Designing a nanobody against an XRE family regulator

How does a binder cover an oily patch while satisfying the charged groups around it? This site, on an XRE family transcriptional regulator from Enterobacterales, mixes hydrophobic helix side chains with acidic residues and polar loops. Burying the former is generally favorable, while burying the latter has a cost unless they find partners.

Target sequence, possibly a single domain: MSSDYEKKLKEIRVSEGLTQAEFADITGVNIGTIKNYESGNREVGLSVVDRVIKSRDFEKYTIWLMTGKTNEAAGQISPSLSPDGQERTSPSQTSRKTGTRRG

Starting nanobody: ELQLVESGGGLVQAGGSLTVSCAASGSTLSGLIVGWSRQAPGKERELVAEIGARGSINYADTVKGRFTISRDNAKNTLYLQMNSLKPEDTAMYYCAAIAPDSRRGLGYLYWGQGTQVTVSG

This is the structural model for those sequences.
Amino acid sequence: MSSDYEKKLKEIRVSEGLTQAEFADITGVNIGTIKNYESGNREVGLSVVDRVIKSRDFEKYTIWLMTGKTNEAAGQISPSLSPDGQERTSPSQTSRKTGTRRG
Amino acid sequence: ELQLVESGGGLVQAGGSLTVSCAASGSTLSGLIVGWSRQAPGKERELVAEIGARGSINYADTVKGRFTISRDNAKNTLYLQMNSLKPEDTAMYYCAAIAPDSRRGLGYLYWGQGTQVTVSG
């Protein structure tokens, strides 16, 4: 019922440390569309959801985007930021670069 | 689980009109992001029209003013009314919906099998 895709997509973008332009470039979503749904002017549509979940960088958020739930055994996670993009105080948040494996 | 079946495609003369339908079963379309995409021979699939989760409507520029998307929740059916058809509208038309799949814990994009629309002249 609570299908607030606009907020969730913004949380994904902000948690990844991306500008709207960078998010547009990675997903193929038009930057004007991103600006409109983040400002509350338009609802998120099929193409936006489809492009984001098919992006290699963001497919890990698919279950959370659709349901609000995670499945960490299947590699499905949530973003680490609050719903409005306000950063929670977290000592482990260091950068948005991909993690370095340490065996 | 959600199943989508398109119908109503066919051959139509340029300038004519046609309505395609998408009957949904297994889950309601109400509250879902739903829409129509099309794929012409040799081209990539493109979004034609969509209805957001709260009911806002958006159209591709190439069809704006000519096509009308609608949803009948009582019949669990999505429609695309196509007017002023052109040969370049010839394509397989696919119904789509974004619905969570709570059985597996995955949200997912669902597609129908498609219905062919051919515009001659």

All structures and binding effects here are computational predictions, with no experimental measurements behind them. Numbering runs sequentially along each chain, without an antibody scheme, and residues belong to the nanobody unless marked as the target's. Each mutant is made from and compared with the running best, initially the starting nanobody.

Q: What does L109Q in CDR3 do?

A: The mutant ranks far lower. Leucine rests against target D50, whereas the glutamine version has no reliable binding pose. A nonpolar side chain seems to suit this spot despite the neighboring acid.

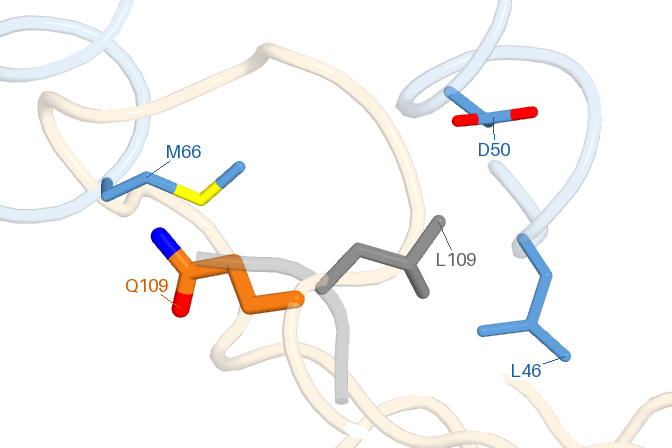
L109Q overlaid on the earlier pose, with the old side chain gray, the new one orange, and target L46, D50 and M66 blue. Only one of the repeated predictions is pictured each time, with dashes for its possible hydrogen bonds; the discussion ignores those that don't recur across predictions.

Q: How does E50P in CDR2 fare?

A: Predicted affinity is far lower. Glutamate lies against target G45 and hydrogen-bonds to the backbone of target L46. Proline cannot replace that bond and may distort its own strand, either of which could explain why this mutant cannot be confidently placed.

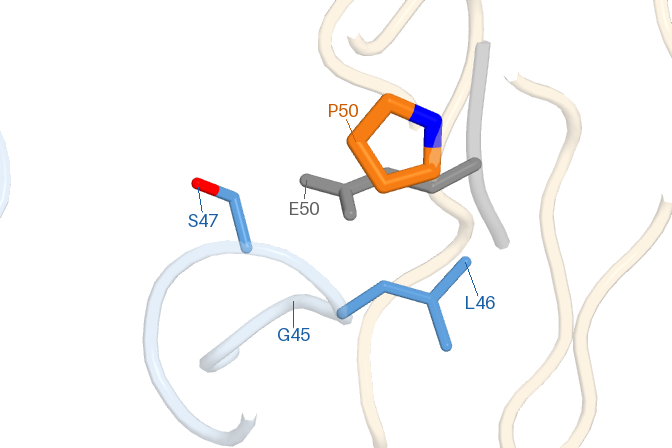
E50P overlaid on the earlier pose, beside target G45, L46 and S47.

Q: What about I33A in CDR1?

A: It is a much poorer predicted binder. Isoleucine nestles among target Y5, G45 and L46. Alanine is probably too short to fill that space, and no dependable pose emerges.

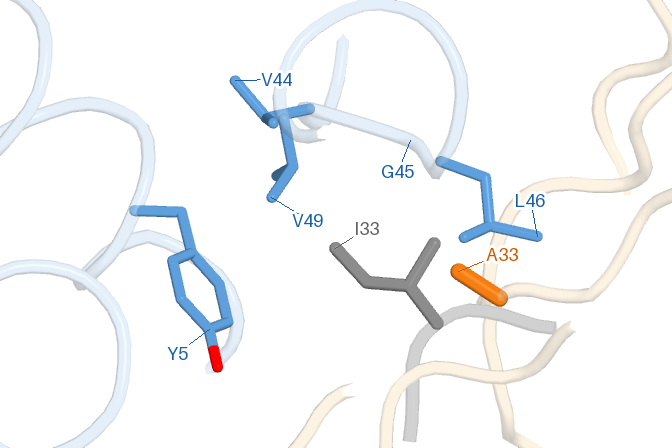
I33A with target Y5, G45 and L46.

Q: What follows from R54N in CDR2?

A: The mutant underperforms badly in silico. Arginine forms salt bridges with target E6 and E43, and also makes a backbone hydrogen bond with the latter. Short, neutral asparagine cannot pair with those charges, a likely reason its pose is uncertain.

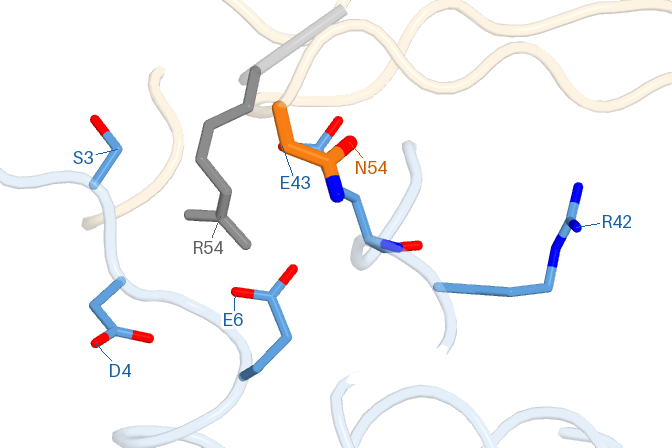
R54N overlaid on the earlier pose, near target D4, E6 and E43.

Q: How do I33N in CDR1 and G105F in CDR3 perform together?

A: The pair ranks far lower. One mutation puts an amide where isoleucine meets target Y5 and L46, and the other adds a ring where glycine grazes target I63. No convincing complex is predicted, and this mutant alone cannot apportion the blame.

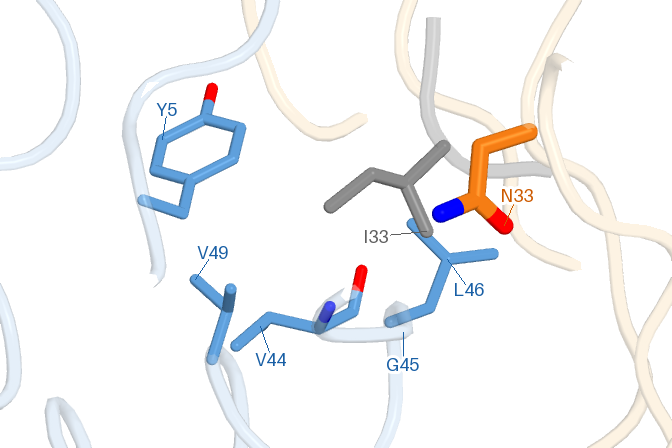
I33N from the double mutant, with target Y5, G45 and L46.

Q: And I33N by itself?

A: Predicted affinity is again far lower, with no reliable pose, so this mutation is damaging without G105F. Taken with alanine, it suggests that the space by target Y5 and L46 needs both bulk and hydrophobicity.

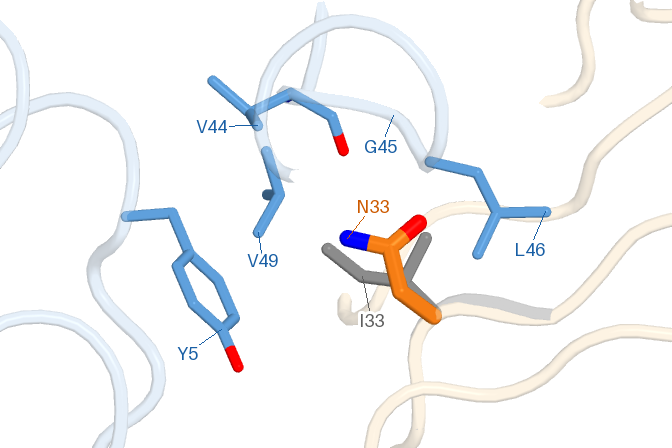
I33N overlaid on the earlier pose, among target Y5, G45 and L46.

Q: What does R54Y do in CDR2?

A: It makes a far poorer predicted binder, whose placement is unresolved. Tyrosine is large and can donate a hydrogen bond, but like asparagine it is neutral. Positive charge facing target E6 and E43 appears to be what both lack.

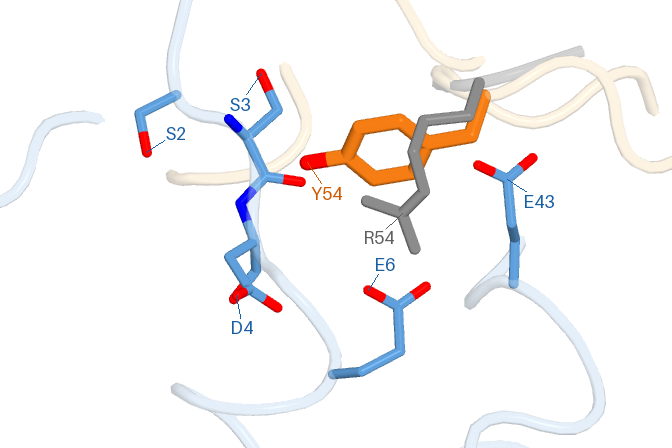
R54Y overlaid on the earlier pose, near target D4, E6 and E43.

Q: What happens with A97F and P100L in CDR3?

A: The mutant ranks higher and becomes the running best. Proline only brushes target M66 and T67, whereas leucine settles against that methionine. Position 97 stays in marginal contact with target L46. Elsewhere, I98 gains packing with target D50 and I53, S102 gains a backbone hydrogen bond to target N71, and A96 loses its packing with target L46. Better hydrophobic coverage and a reshaped loop may explain the gain, but neither mutation can be credited alone.

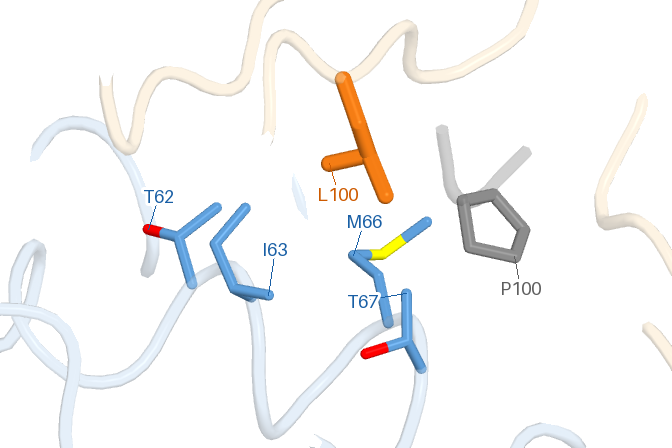
P100L with the old binder overlaid on the new pose, beside target I63, M66 and T67.

Q: How does V34W in CDR1 compare?

A: It underperforms severely in silico. Valine hardly reaches target L46, so direct contacts do not explain why tryptophan leaves no trustworthy pose. The large ring may disrupt the nanobody's own packing.

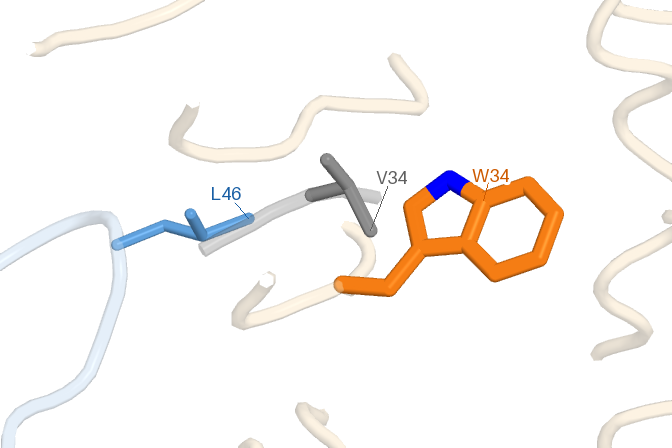
V34W near target L46.

Q: What is the effect of I98T in CDR3?

A: Predicted affinity is much lower. Isoleucine spans target L46, V49, D50, I53 and M66. Of these, threonine keeps only the valine, while adding a hydrogen bond to target Y5. Backbone bonds from S102 and G105 to target N71 and Q76 also disappear, although L100 reaches target I63. The new contacts apparently cannot repay those losses.

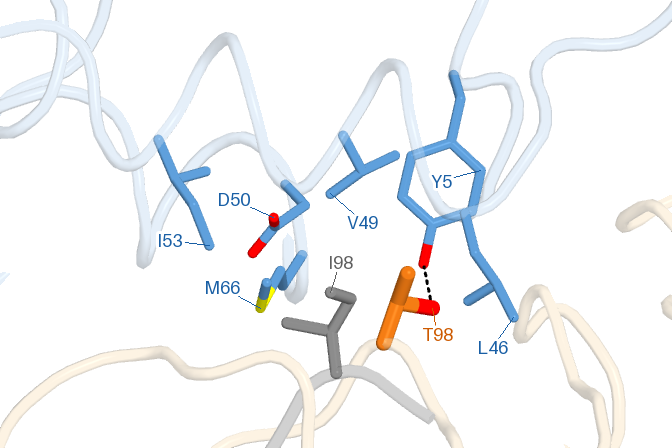
I98T among target Y5, L46, V49 and M66.

Q: Where does G105L in CDR3 rank?

A: Far lower. Glycine makes a backbone hydrogen bond to target Q76, while leucine leans on target N71 instead. S102 loses its bond to that asparagine, and I98 and L109 lose packing with target I53 and L46, respectively. Glycine may permit a loop shape that leucine disturbs.

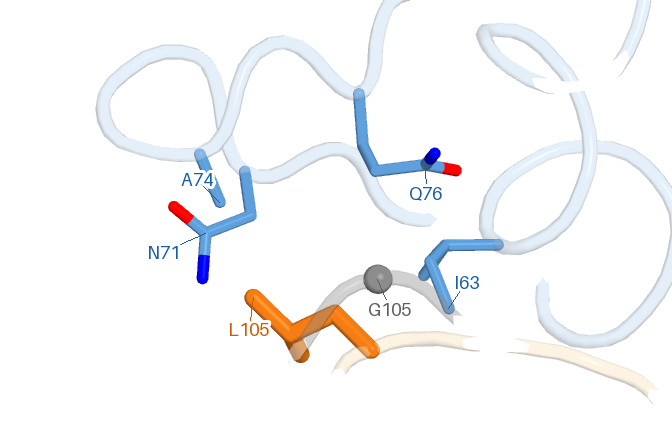
G105L beside target N71, A74 and Q76.

Q: What about L100Y in CDR3?

A: This is a much poorer predicted binder. Leucine fits against target M66, but with tyrosine the complex cannot be modelled confidently. A rigid ring with a polar tip may fit this nonpolar surface badly.

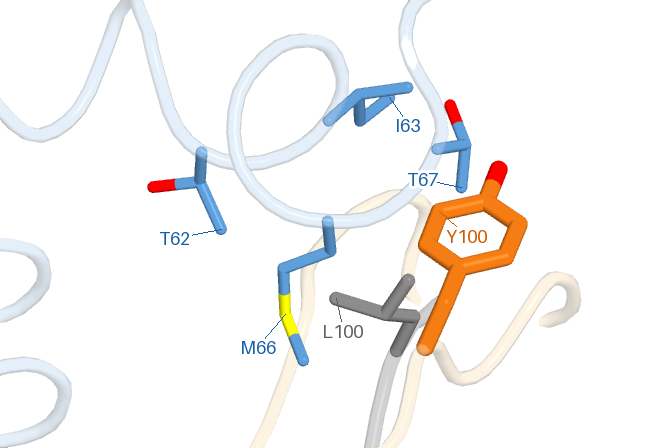
L100Y near target I63, M66 and T67.

Q: What comes of pairing L100Q with G107L in CDR3?

A: The pair underperforms heavily in silico. Position 100 trades contact with target M66 for target I63. L107 covers target I53, T62, I63 and M66, where glycine only skims the first two. Meanwhile, I33 loses target V44, I98 loses target I53, and S102 loses its bond to target N71. New packing may come at the expense of the wider fit, though the two mutations' effects cannot be separated.

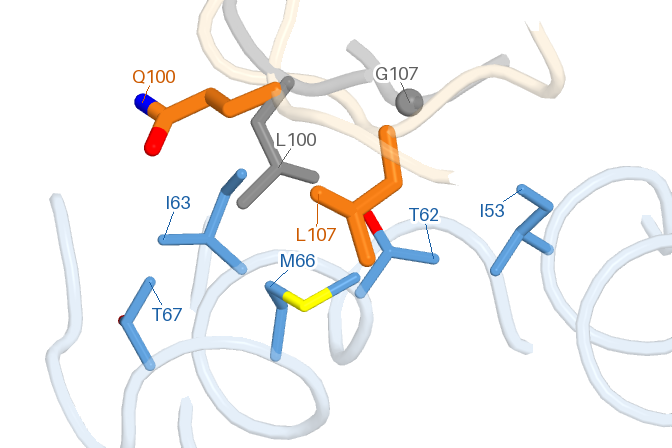
L100Q and G107L with target I53, T62, I63 and M66.

Q: How does R104T in CDR3 fare?

A: Predicted affinity is higher, and the mutation is carried forward. Arginine merely grazes target A74, and threonine is similarly peripheral, near target A74 and Q76. However, L100 gains packing with target I63 and R103 gains a backbone hydrogen bond to target N71. G55 and S56 give up backbone bonds to target E43, and I98 loses target I53. The benefit is probably indirect, arising from how the loop settles.

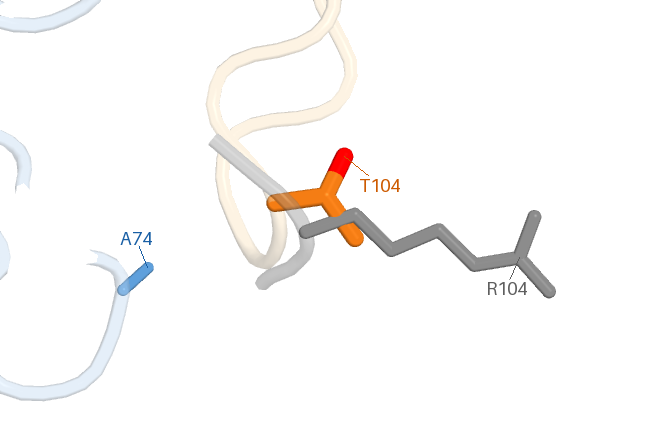
R104T near target A74.

Q: What does A96G do at the base of CDR3?

A: It outperforms the running best in silico and takes its place. Both residues make only glancing contact with target L46, so the contacts leave the gain unexplained. Extra room or backbone freedom is a possibility.

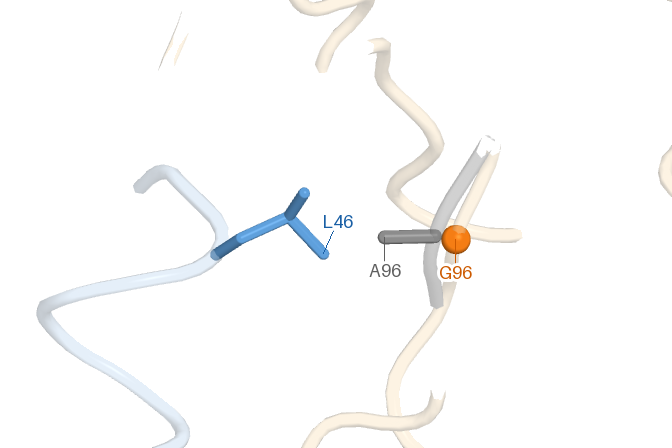
A96G near target L46.

Q: How does L109Q behave in this altered CDR3?

A: It ranks far lower here too. Leucine now lies against target L46 and D50, with a backbone hydrogen bond to the latter, and glutamine again yields no dependable pose. The apparent preference for a hydrophobic residue holds in both backgrounds.

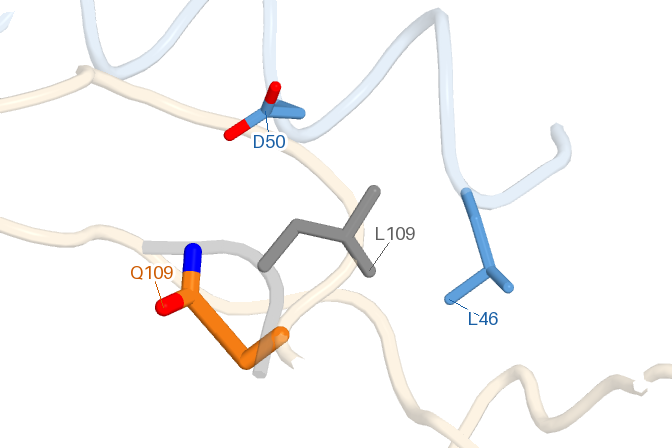
L109Q overlaid on the earlier pose, beside target L46 and D50.

Q: What happens with I98F in CDR3?

A: The mutant is a far poorer predicted binder. Phenylalanine keeps target V49 and M66 and reaches target I53, but gives up target L46 and D50. CDR2 contacts change too: G55 and S56 regain backbone bonds to target E43 and N58 packs against target R42, while A53 loses target Y5 and E43 and R54 loses a salt bridge to target D4. Together with I98T, this suggests that shape matters alongside hydrophobicity.

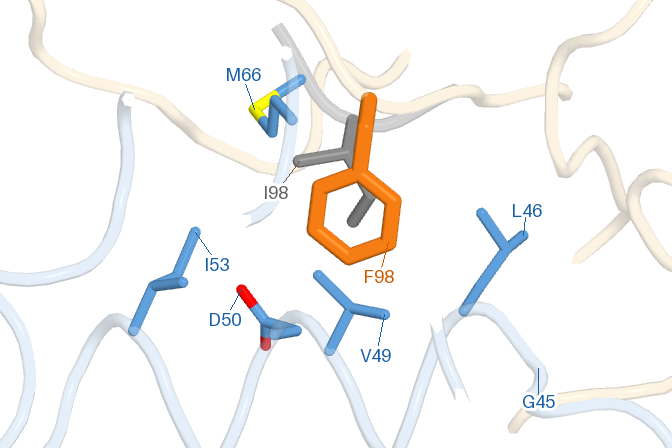
I98F among target L46, V49, D50, I53 and M66.

The best design overall carries A96G, A97F, P100L and R104T. It ranks far higher than the start, and its interface is confidently predicted.

Final sequence: ELQLVESGGGLVQAGGSLTVSCAASGSTLSGLIVGWSRQAPGKERELVAEIGARGSINYADTVKGRFTISRDNAKNTLYLQMNSLKPEDTAMYYCGFIALDSRTGLGYLYWGQGTQVTVSG

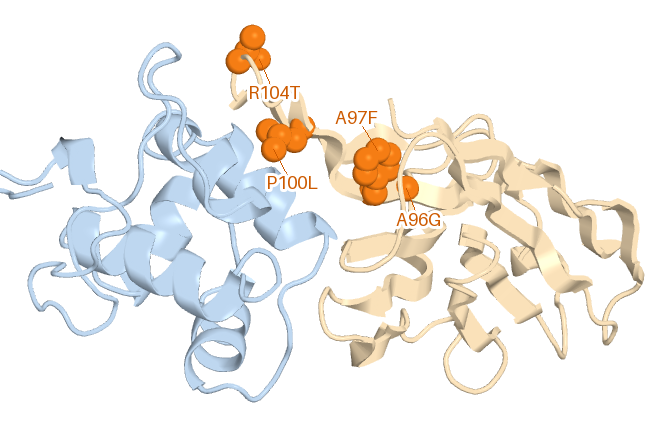
The final complex, with the target pale blue, the nanobody pale orange, and side chains that differ from the start as orange spheres.

The predictions favor a binder that covers the hydrophobic patch with medium-sized aliphatic side chains: I33 against target Y5 and L46, I98 against target L46, V49 and M66, L100 against target I63 and M66, and L109 against target L46 and D50. At the polar rim, they favor a positive R54 facing target D4, E6 and E43, and a hydrogen-bond acceptor, E50, at the backbone of target L46. S56, N58 and the backbone of R103 add hydrogen bonds to target E43, R42 and N71, respectively.

Within CDR3, the predictions also favor glycine at 96 and 105 and threonine over arginine at 104. They argue against polar replacements for the aliphatic residues, shrinking 33, removing the charge at 54, proline at 50, and aromatic rings at 34, 98 or 100.